# Mutating a minibinder against a PepSY-like protein

The target is a putative beta-lactamase-inhibitor-like PepSY-like domain-containing protein from Rikenellaceae.

Target sequence: MVFATEGVKRNAMKKLFIFSLLLLSLSALANDGRPIGQEQLPATARQFIEKYYPNTVVTLARVEGMSIMHREYEVVLSDATRIEFRGNGEWQQVDSREPLPQGIVPREIASYVAERFPRERIVGIERDRYHYEVALESGAELQFDSRFRLTDIDD

Starting binder sequence: MTEAEREEDAQLFGMWVAELRSYLLAAGDRERMARLEAVIREVRERPDDQEAYLDGMNRLSDIMDEFERSQ

Modelled complex:
């Protein structure tokens, strides 16, 4: 039980599981970061890509996690944008070479960055239920709490 | 969002509910079970509302996270 909970989590058992499956070839990719078709993404994730990245194609999609509630999806787009989605299809992380499309970053955070870093644009964002982190073109990282208040700058 | 995509979201919600309910029943966690039932009711009251779906899914995640920490 504990082994399955800890070892099947994203990293530790993935390495052991992948090694075993390489002896069997194609089946080695099961569930711990295995490739999937874009049609296997949650509908909400597909709609996000269509809305914000309509001129791209999905070049890679992967799923990690065993339980339906703890699945996470990674997507790489043809413009090299990388998106992580939660199991419900909501984005958790977006990283791009280009400034992020309008509407992805909360307005309060976008306004703060525009005022304090007027020559930079946001190229990455990550969130969980407590925090946001944004990455600027310079490589600077700003952290905000769930009420969009700045809590850290790592430049 | 198409009607087929909304049906996919509804199916996914149902699958999450089933999984969470099984954990809570096995633990006899009546308080979190009551919270789960409230989420189901509120999502069903707004069946074509994607925002209600996403809020509901986030509340299921919260219940599961709290349950896991309590074990």
């Amino acid at each position: 039980m504990v082994f399955a909970t800890e070892g099947v989590k994203r990293n530790a058992m993935k390495k052991l599981f992948i090694f075993s499956l390489l002896l069997l070839s194609l089946s080695a990719l099961a569930n711990d970061g295995r490739p999937i078709g874009q049609e296997q993404l949650p509908a909400t994730a597909r709609q996000f890509i269509e809305k914000y990245y309509p001129n791209t194609v999905v070049t890679l999609a992967r799923v990690e996690g065993m339980s339906i509630m703890h699945r996470e999806y990674e997507v790489v787009l043809s413009d090299a944008t990388r998106i992580e989605f939660r199991g419900n299809g909501e984005w958790q992380q977006v990283d791009s070479r280009e400034p992020l499309p309008q509407g992805i970053v909360p307005r309060e955070i976008a306004s703060y960055v525009a005022e304090r870093f007027p020559r930079e644009r946001i190229v990455g964002i990550e969130r969980d239920r407590y925090h946001y982190e944004v990455a600027l073109e310079s490589g600077a990282e700003l952290q905000f709490d769930s009420r969009f208040r700045l809590t850290d700058i790592d430049d | 969002m198409t009607e087929a995509e909304r049906e996919e979201d509804a199916q996914l919600f149902g699958m999450w509910v089933a999984e969470l309910r099984s954990y809570l029943l096995a633990a006899g966690d009546r308080e979190r079970m009551a919270r789960l039932e409230a989420v189901i009711r509120e999502v069903r009251e707004r069946p074509d509302d994607q925002e209600a779906y996403l809020d509901g899914m986030n509340r299921l995640s919260d219940i599961m996270d709290e349950f896991e920490r309590s074990q």

All structures and effects on binding here are computed rather than measured, and reflect how a structure prediction model judges the interface.

## 1. What does E5->A do to the starting binder?

The variant is predicted to bind far worse than the starting design, which remains the reference, meaning the best design so far. E5, in the binder's helix 1, rests against target A43 and Q47 and hydrogen-bonds to Q47. Alanine is shorter and cannot form that bond, which may be why the model cannot place this variant with confidence.

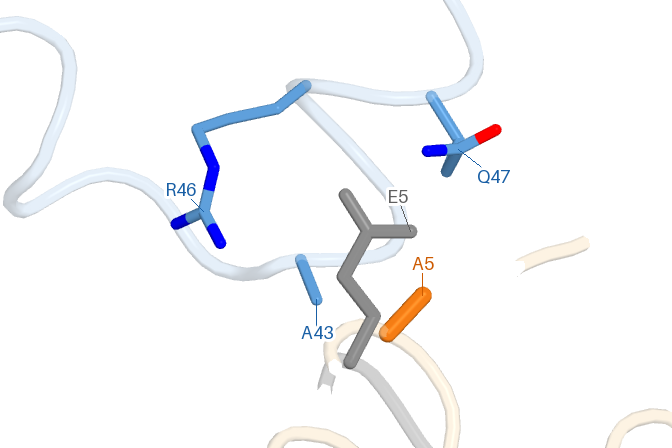
E5->A near target A43, R46 and Q47, overlaid on the reference pose, with the old side chain gray, the new one orange and target residues blue. These views use one predicted model apiece and draw its polar contacts as dashes; a bond that most other predictions lack is treated as absent in the text.

## 2. How does Y23->H fare?

It ranks higher and becomes the new reference, so H23 is carried forward. Neither tyrosine nor histidine at this helix 1 position keeps a steady contact with the target. Over in helix 3, however, binder L54 gains packing against target T44 and N88. The benefit may be indirect, but the contacts do not show how it arises.

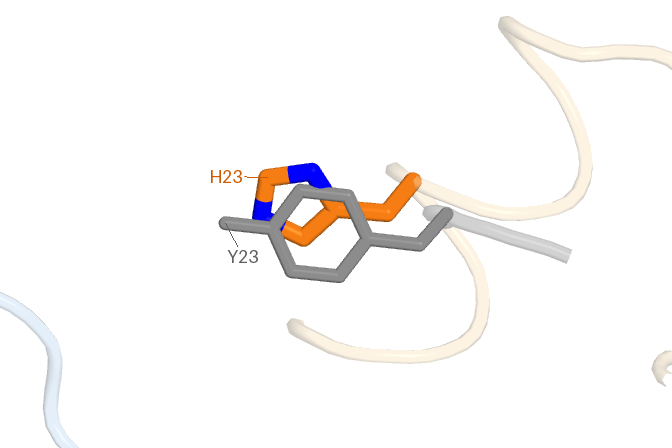
Y23->H, with no target residue near enough to draw.

## 3. What happens with M15->L + W16->Y?

The pair scores far below the reference and is dropped. In helix 1, leucine keeps methionine's contact with target I68. Tyrosine still lies against target I68 and M69, but loses tryptophan's hydrogen bond to the I68 backbone and its reach to G87 and N88. Binder E8 also loses its packing against target A43. The contacts point toward position 16, though this variant cannot separate the mutations.

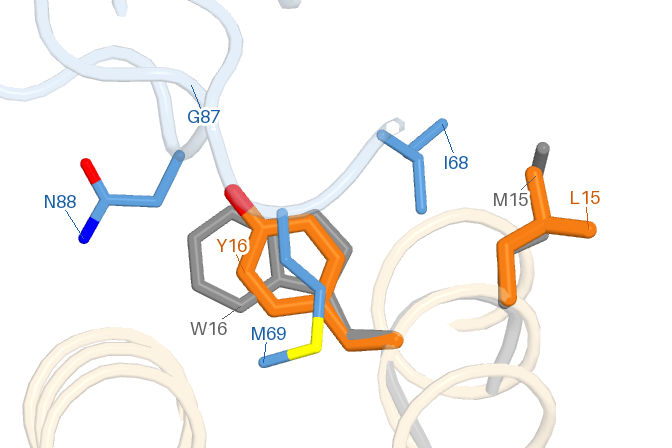
M15->L + W16->Y beside target I68, M69, G87 and N88.

## 4. What does W16->Y do on its own?

It is expected to reduce affinity sharply, so W16 stays. The variant has no reliable pose. Tryptophan's fused rings span from target I68 and M69 to G87 and N88 while its NH bonds to the I68 backbone, a combination the smaller tyrosine probably cannot reproduce. This mutation suffices for a large loss, leaving the effect of M15->L unknown.

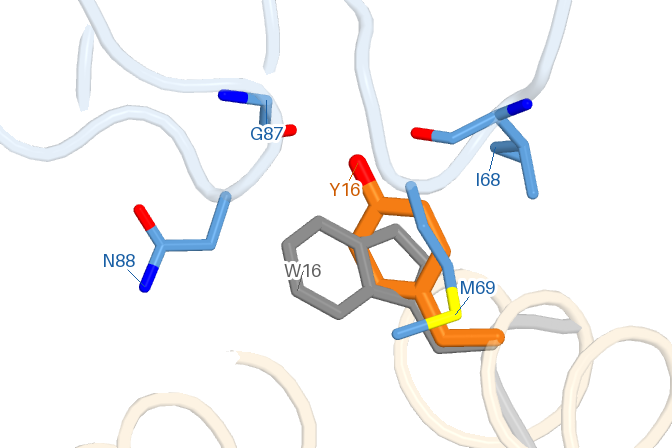
W16->Y overlaid on the reference pose, with target I68, M69, G87 and N88.

## 5. Where does Q50->R + D62->Q rank?

It ranks far lower and is set aside. In the reference's helix 3, Q50 hydrogen-bonds to target T44 and Q47, and D62 forms a salt bridge with target R129. The variant's placement is uncertain. Glutamine lacks the charge for that bridge, and arginine may be too long for the site at 50, so either mutation could be responsible.

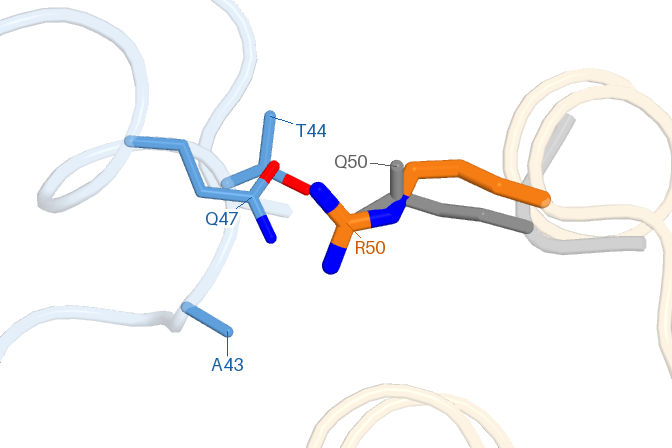
Q50->R overlaid on the reference pose, near target A43, T44 and Q47.

## 6. How does E5->Q + E19->F compare?

This variant is predicted to bind worse, and the reference stands. Both mutations lie in helix 1, where E19 hydrogen-bonds to target S67 and the I68 backbone while nestling against I68 and M69.

The variant adopts a different pose, with F19 against target N88, perhaps because phenylalanine cannot supply those bonds. Glutamine at 5 removes a negative charge close to target E50, but holds no steady contact where E5 meets target A43 and Q47.

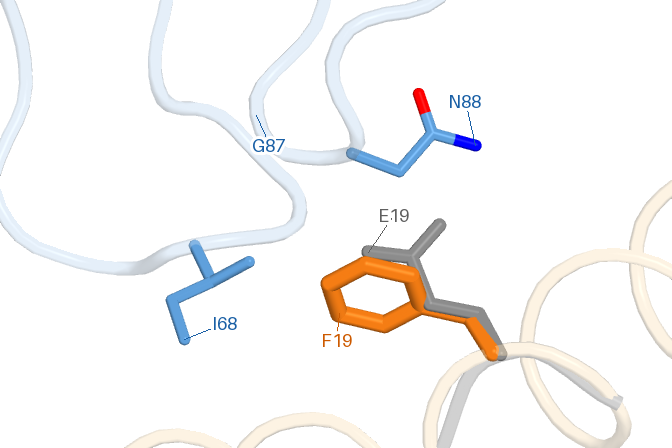
E19->F with target I68, G87 and N88, the old binder overlaid on the new pose.

## 7. What is the effect of L20->M?

By the model, the variant is far less likely to bind, and L20 is kept. This helix 1 leucine only grazes target M69, yet with methionine no dependable pose emerges. So light a contact does not explain the loss. Branched leucine may support the binder's own packing better than flexible methionine does.

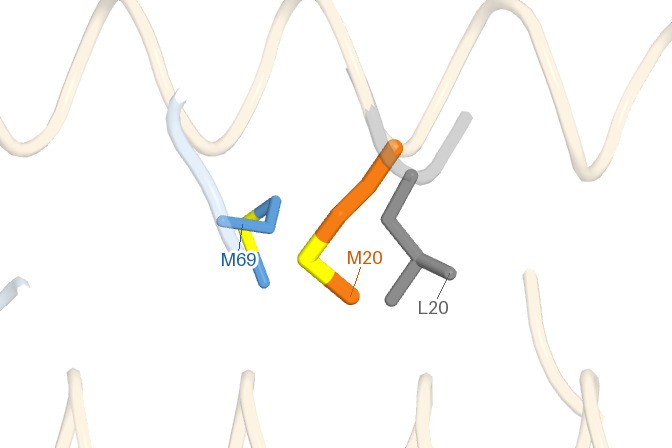
L20->M next to target M69.

## 8. How does L54->F score?

It scores far below the reference and is discarded. L54, in helix 3, fits against target T44, N88 and E90, showing how a nonpolar side chain can pack among polar residues. The phenylalanine variant cannot be placed reliably, possibly because its rigid ring is too bulky for that space.

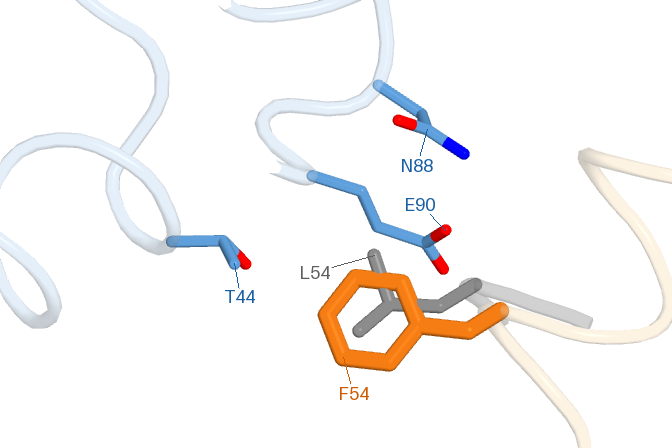
L54->F among target T44, N88 and E90.

## 9. What follows from L60->R + D65->S?

Predicted binding is far worse, so neither helix 3 mutation is kept. In the reference, L60 brushes target M69 and D65 forms a salt bridge with target R129. The model settles on no clear pose for the variant. Arginine puts a charge in a nonpolar position and serine removes a partner for R129, and either could contribute.

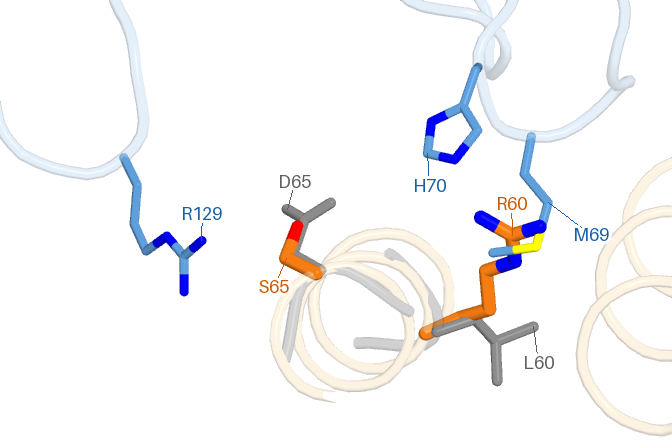
L60->R + D65->S overlaid on the reference pose, with target M69, H70 and R129.

## 10. What does the model make of M57->Q?

The variant ranks far lower, and M57 remains. Glutamine at this helix 3 position lies against target N88 just as methionine does, while binder E8 loses its packing against target A43. These changes hardly explain so large a drop. One possibility is that a polar amide is costly to shield from water here.

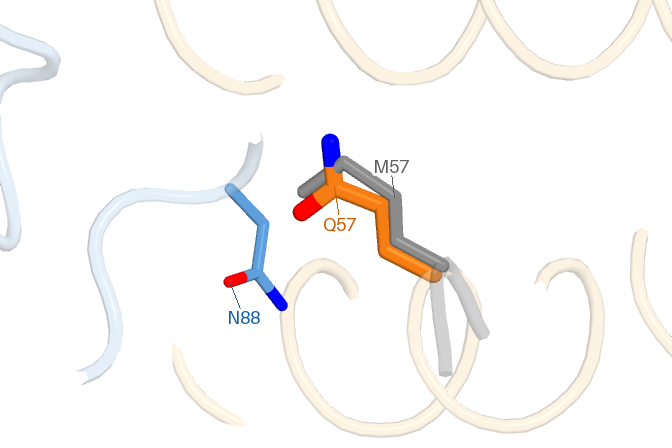
M57->Q beside target N88.

## 11. What happens with D9->I + I40->V?

Together they are expected to enhance affinity, and both join H23 in a new reference. In helix 1, D9 lightly touches target A43 and T44, whereas I9 skims only T44. Position 40, in helix 2, has no steady target contact before or after.

Binder E8 gains a hydrogen bond to the backbone of target A43. Removing the neighboring negative charge may help E8 settle there, but neither mutation is tested alone, so the credit belongs to the pair.

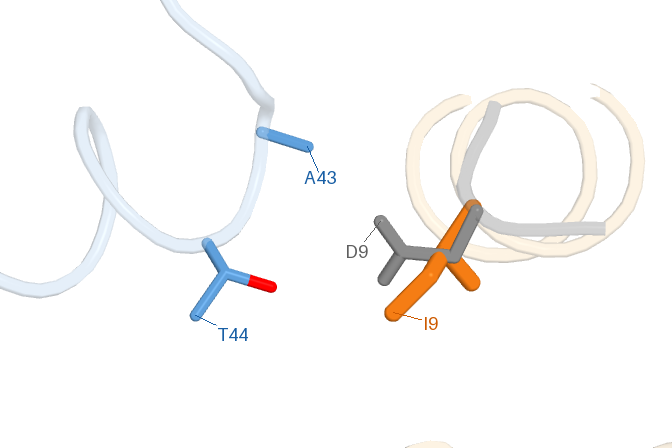
D9->I near target A43 and T44.

## 12. How does E5->N + N58->Y fare?

It is predicted to bind far worse than the new reference and is dropped. In helix 1, the shorter N5 still meets target A43 but loses Q47. In helix 3, N58 hydrogen-bonds to target R86, N88 and E90, whereas tyrosine merely grazes R129, suggesting that its ring does not fit this polar network.

Binder E8 and Q50 also lose their hydrogen bonds to target A43 and T44, respectively, and binder L54 comes away from target N88.

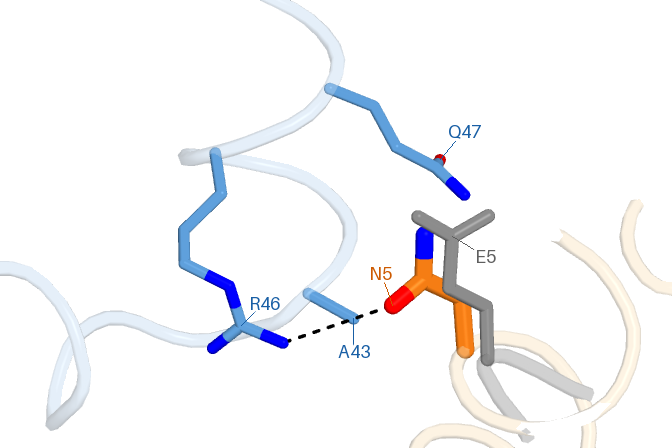
E5->N with target A43, R46 and Q47.

## 13. What do the charge reversals E19->R + E68->R do?

They make binding far less likely, by the model, and both glutamates stay. Binder E19 hydrogen-bonds to target S67 and the I68 backbone, while binder E68, in helix 3, bonds to H70 of the same target loop. The variant lacks a trustworthy pose. Arginine's side chain donates hydrogen bonds where glutamate's accepts them, a plausible mismatch at either site.

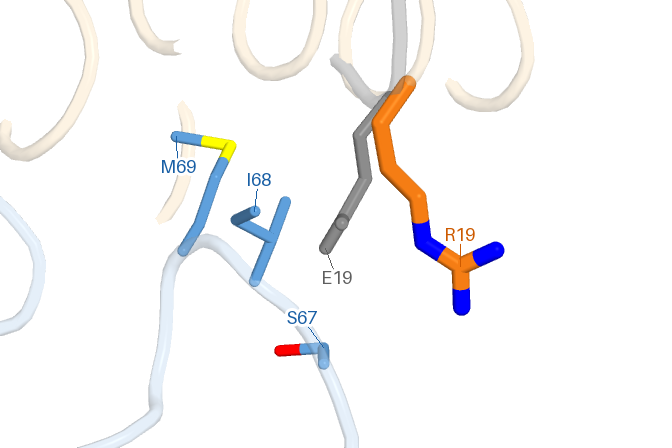
E19->R overlaid on the reference pose, beside target S67, I68 and M69.

## 14. Where does E5->Q + E19->R rank?

This helix 1 pair ranks far lower and is not kept. The reference uses E5 to engage target A43 and Q47, and E19 to hold the target loop from S67 to M69. The variant's pose is too uncertain to assign contacts. Every variant replacing E19 loses ground, which suggests that glutamate matters there, although each carries a second mutation.

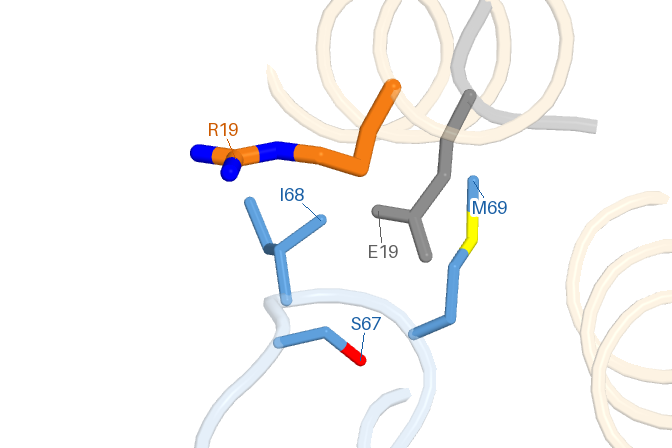
E19->R with target S67, I68 and M69.

## 15. How does L54->M + N58->F compare?

The pair is expected to reduce affinity greatly, leaving the reference unchanged. In helix 3, methionine preserves leucine's packing against target T44, N88 and E90. Phenylalanine gives up asparagine's hydrogen bonds to target R86, N88 and E90 for a faint touch on R129.

Binder M1 gains contact with target Q47, but binder E8 and Q50 lose their bonds to target A43 and T44. Losing N58's amide seems the likelier cause, though it is not isolated.

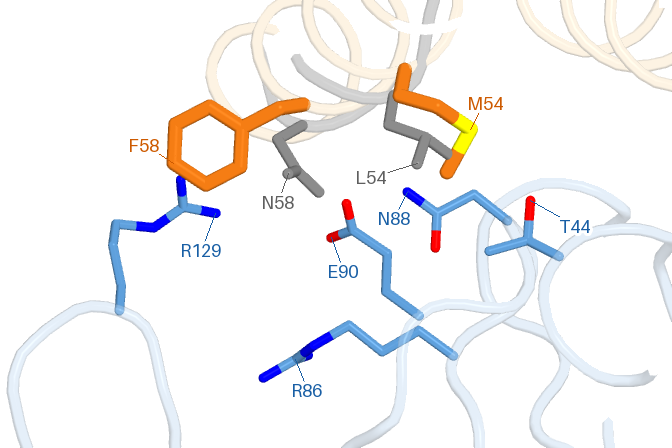
L54->M + N58->F with target T44, R86, N88, E90 and R129.

## 16. What is the effect of D65->E?

The variant scores about level with the reference, which keeps D65. In the current reference, this helix 3 aspartate only brushes target H70 and R129, and glutamate makes no steady contact. With the charge preserved and the contacts marginal, there is probably little to gain or lose.

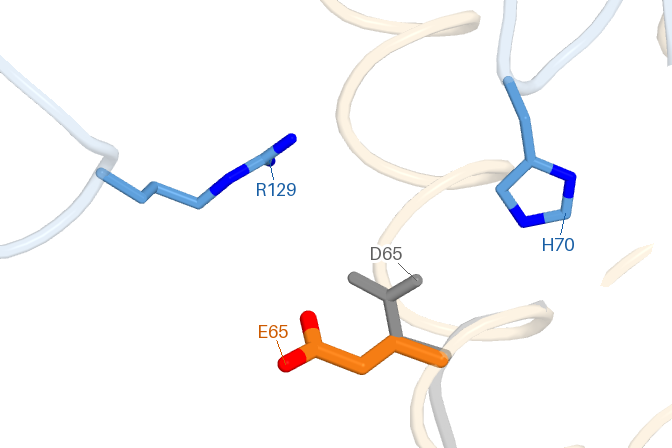
D65->E near target H70 and R129.

## 17. What follows from N58->R + D62->S?

The variant is predicted to bind far worse and is discarded. Both mutations alter polar contacts from helix 3: N58 bonds to target R86, N88 and E90, and D62 pairs with target R129. No convincing pose is found. Arginine may be repelled by the target's arginines, and serine cannot form the salt bridge, but their separate effects are unknown.

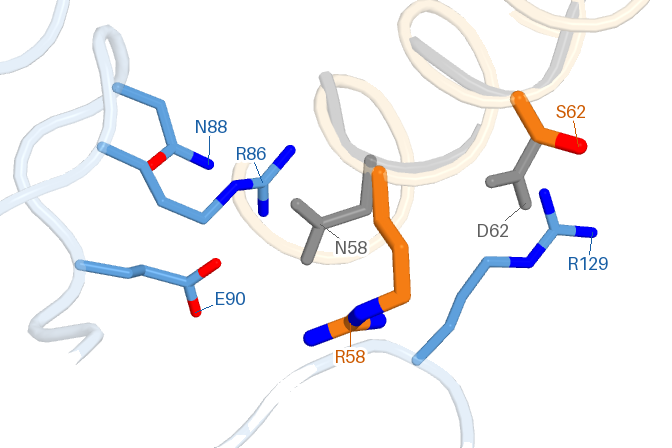
N58->R + D62->S overlaid on the reference pose, with target R86, N88, E90 and R129.

## What does this target want from a binder?

The best design carries D9->I + Y23->H + I40->V. It ranks far higher than the start, and its interface is predicted with confidence.

Final binder sequence: MTEAEREEIAQLFGMWVAELRSHLLAAGDRERMARLEAVVREVRERPDDQEAYLDGMNRLSDIMDEFERSQ

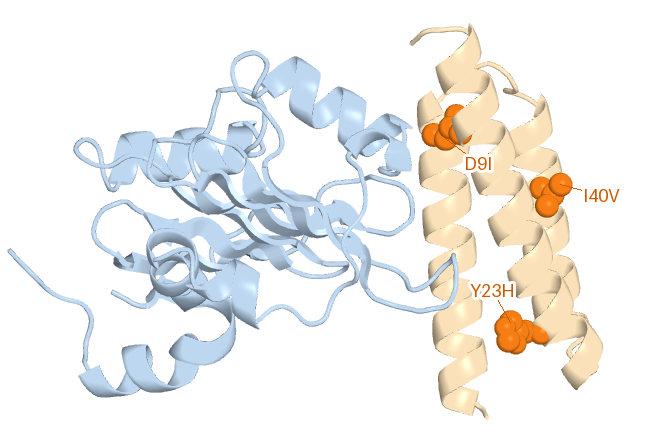
The final complex, with the target pale blue, the binder pale orange and side chains that differ from the start as orange spheres.

In binder helix 1, the predictions favor tryptophan at 16, which combines broad packing with a hydrogen bond to the target I68 backbone. Nonpolar L12 and M15 also cover target I68, and E19 bonds to the same loop. Glutamates at 5 and 8 engage the target helix bearing A43, R46 and Q47.

In helix 3, they favor leucine at 54 and methionine at 57 against target N88, with M64 meeting target M69. The polar contacts come from amides at 50 and 58, an acid at 62 facing target R129, and E68 facing target H70, though these positions are only mutated in pairs.

The predictions argue against shortening E5, shrinking W16, enlarging L54 to phenylalanine, making M57 polar or swapping L20 for methionine. Less directly, they disfavor bulky residues at 58, loss of the acids at 19 and 62, and new arginines at the interface. The predicted gains come from keeping the main contact residues and changing positions that touch the target lightly or not at all.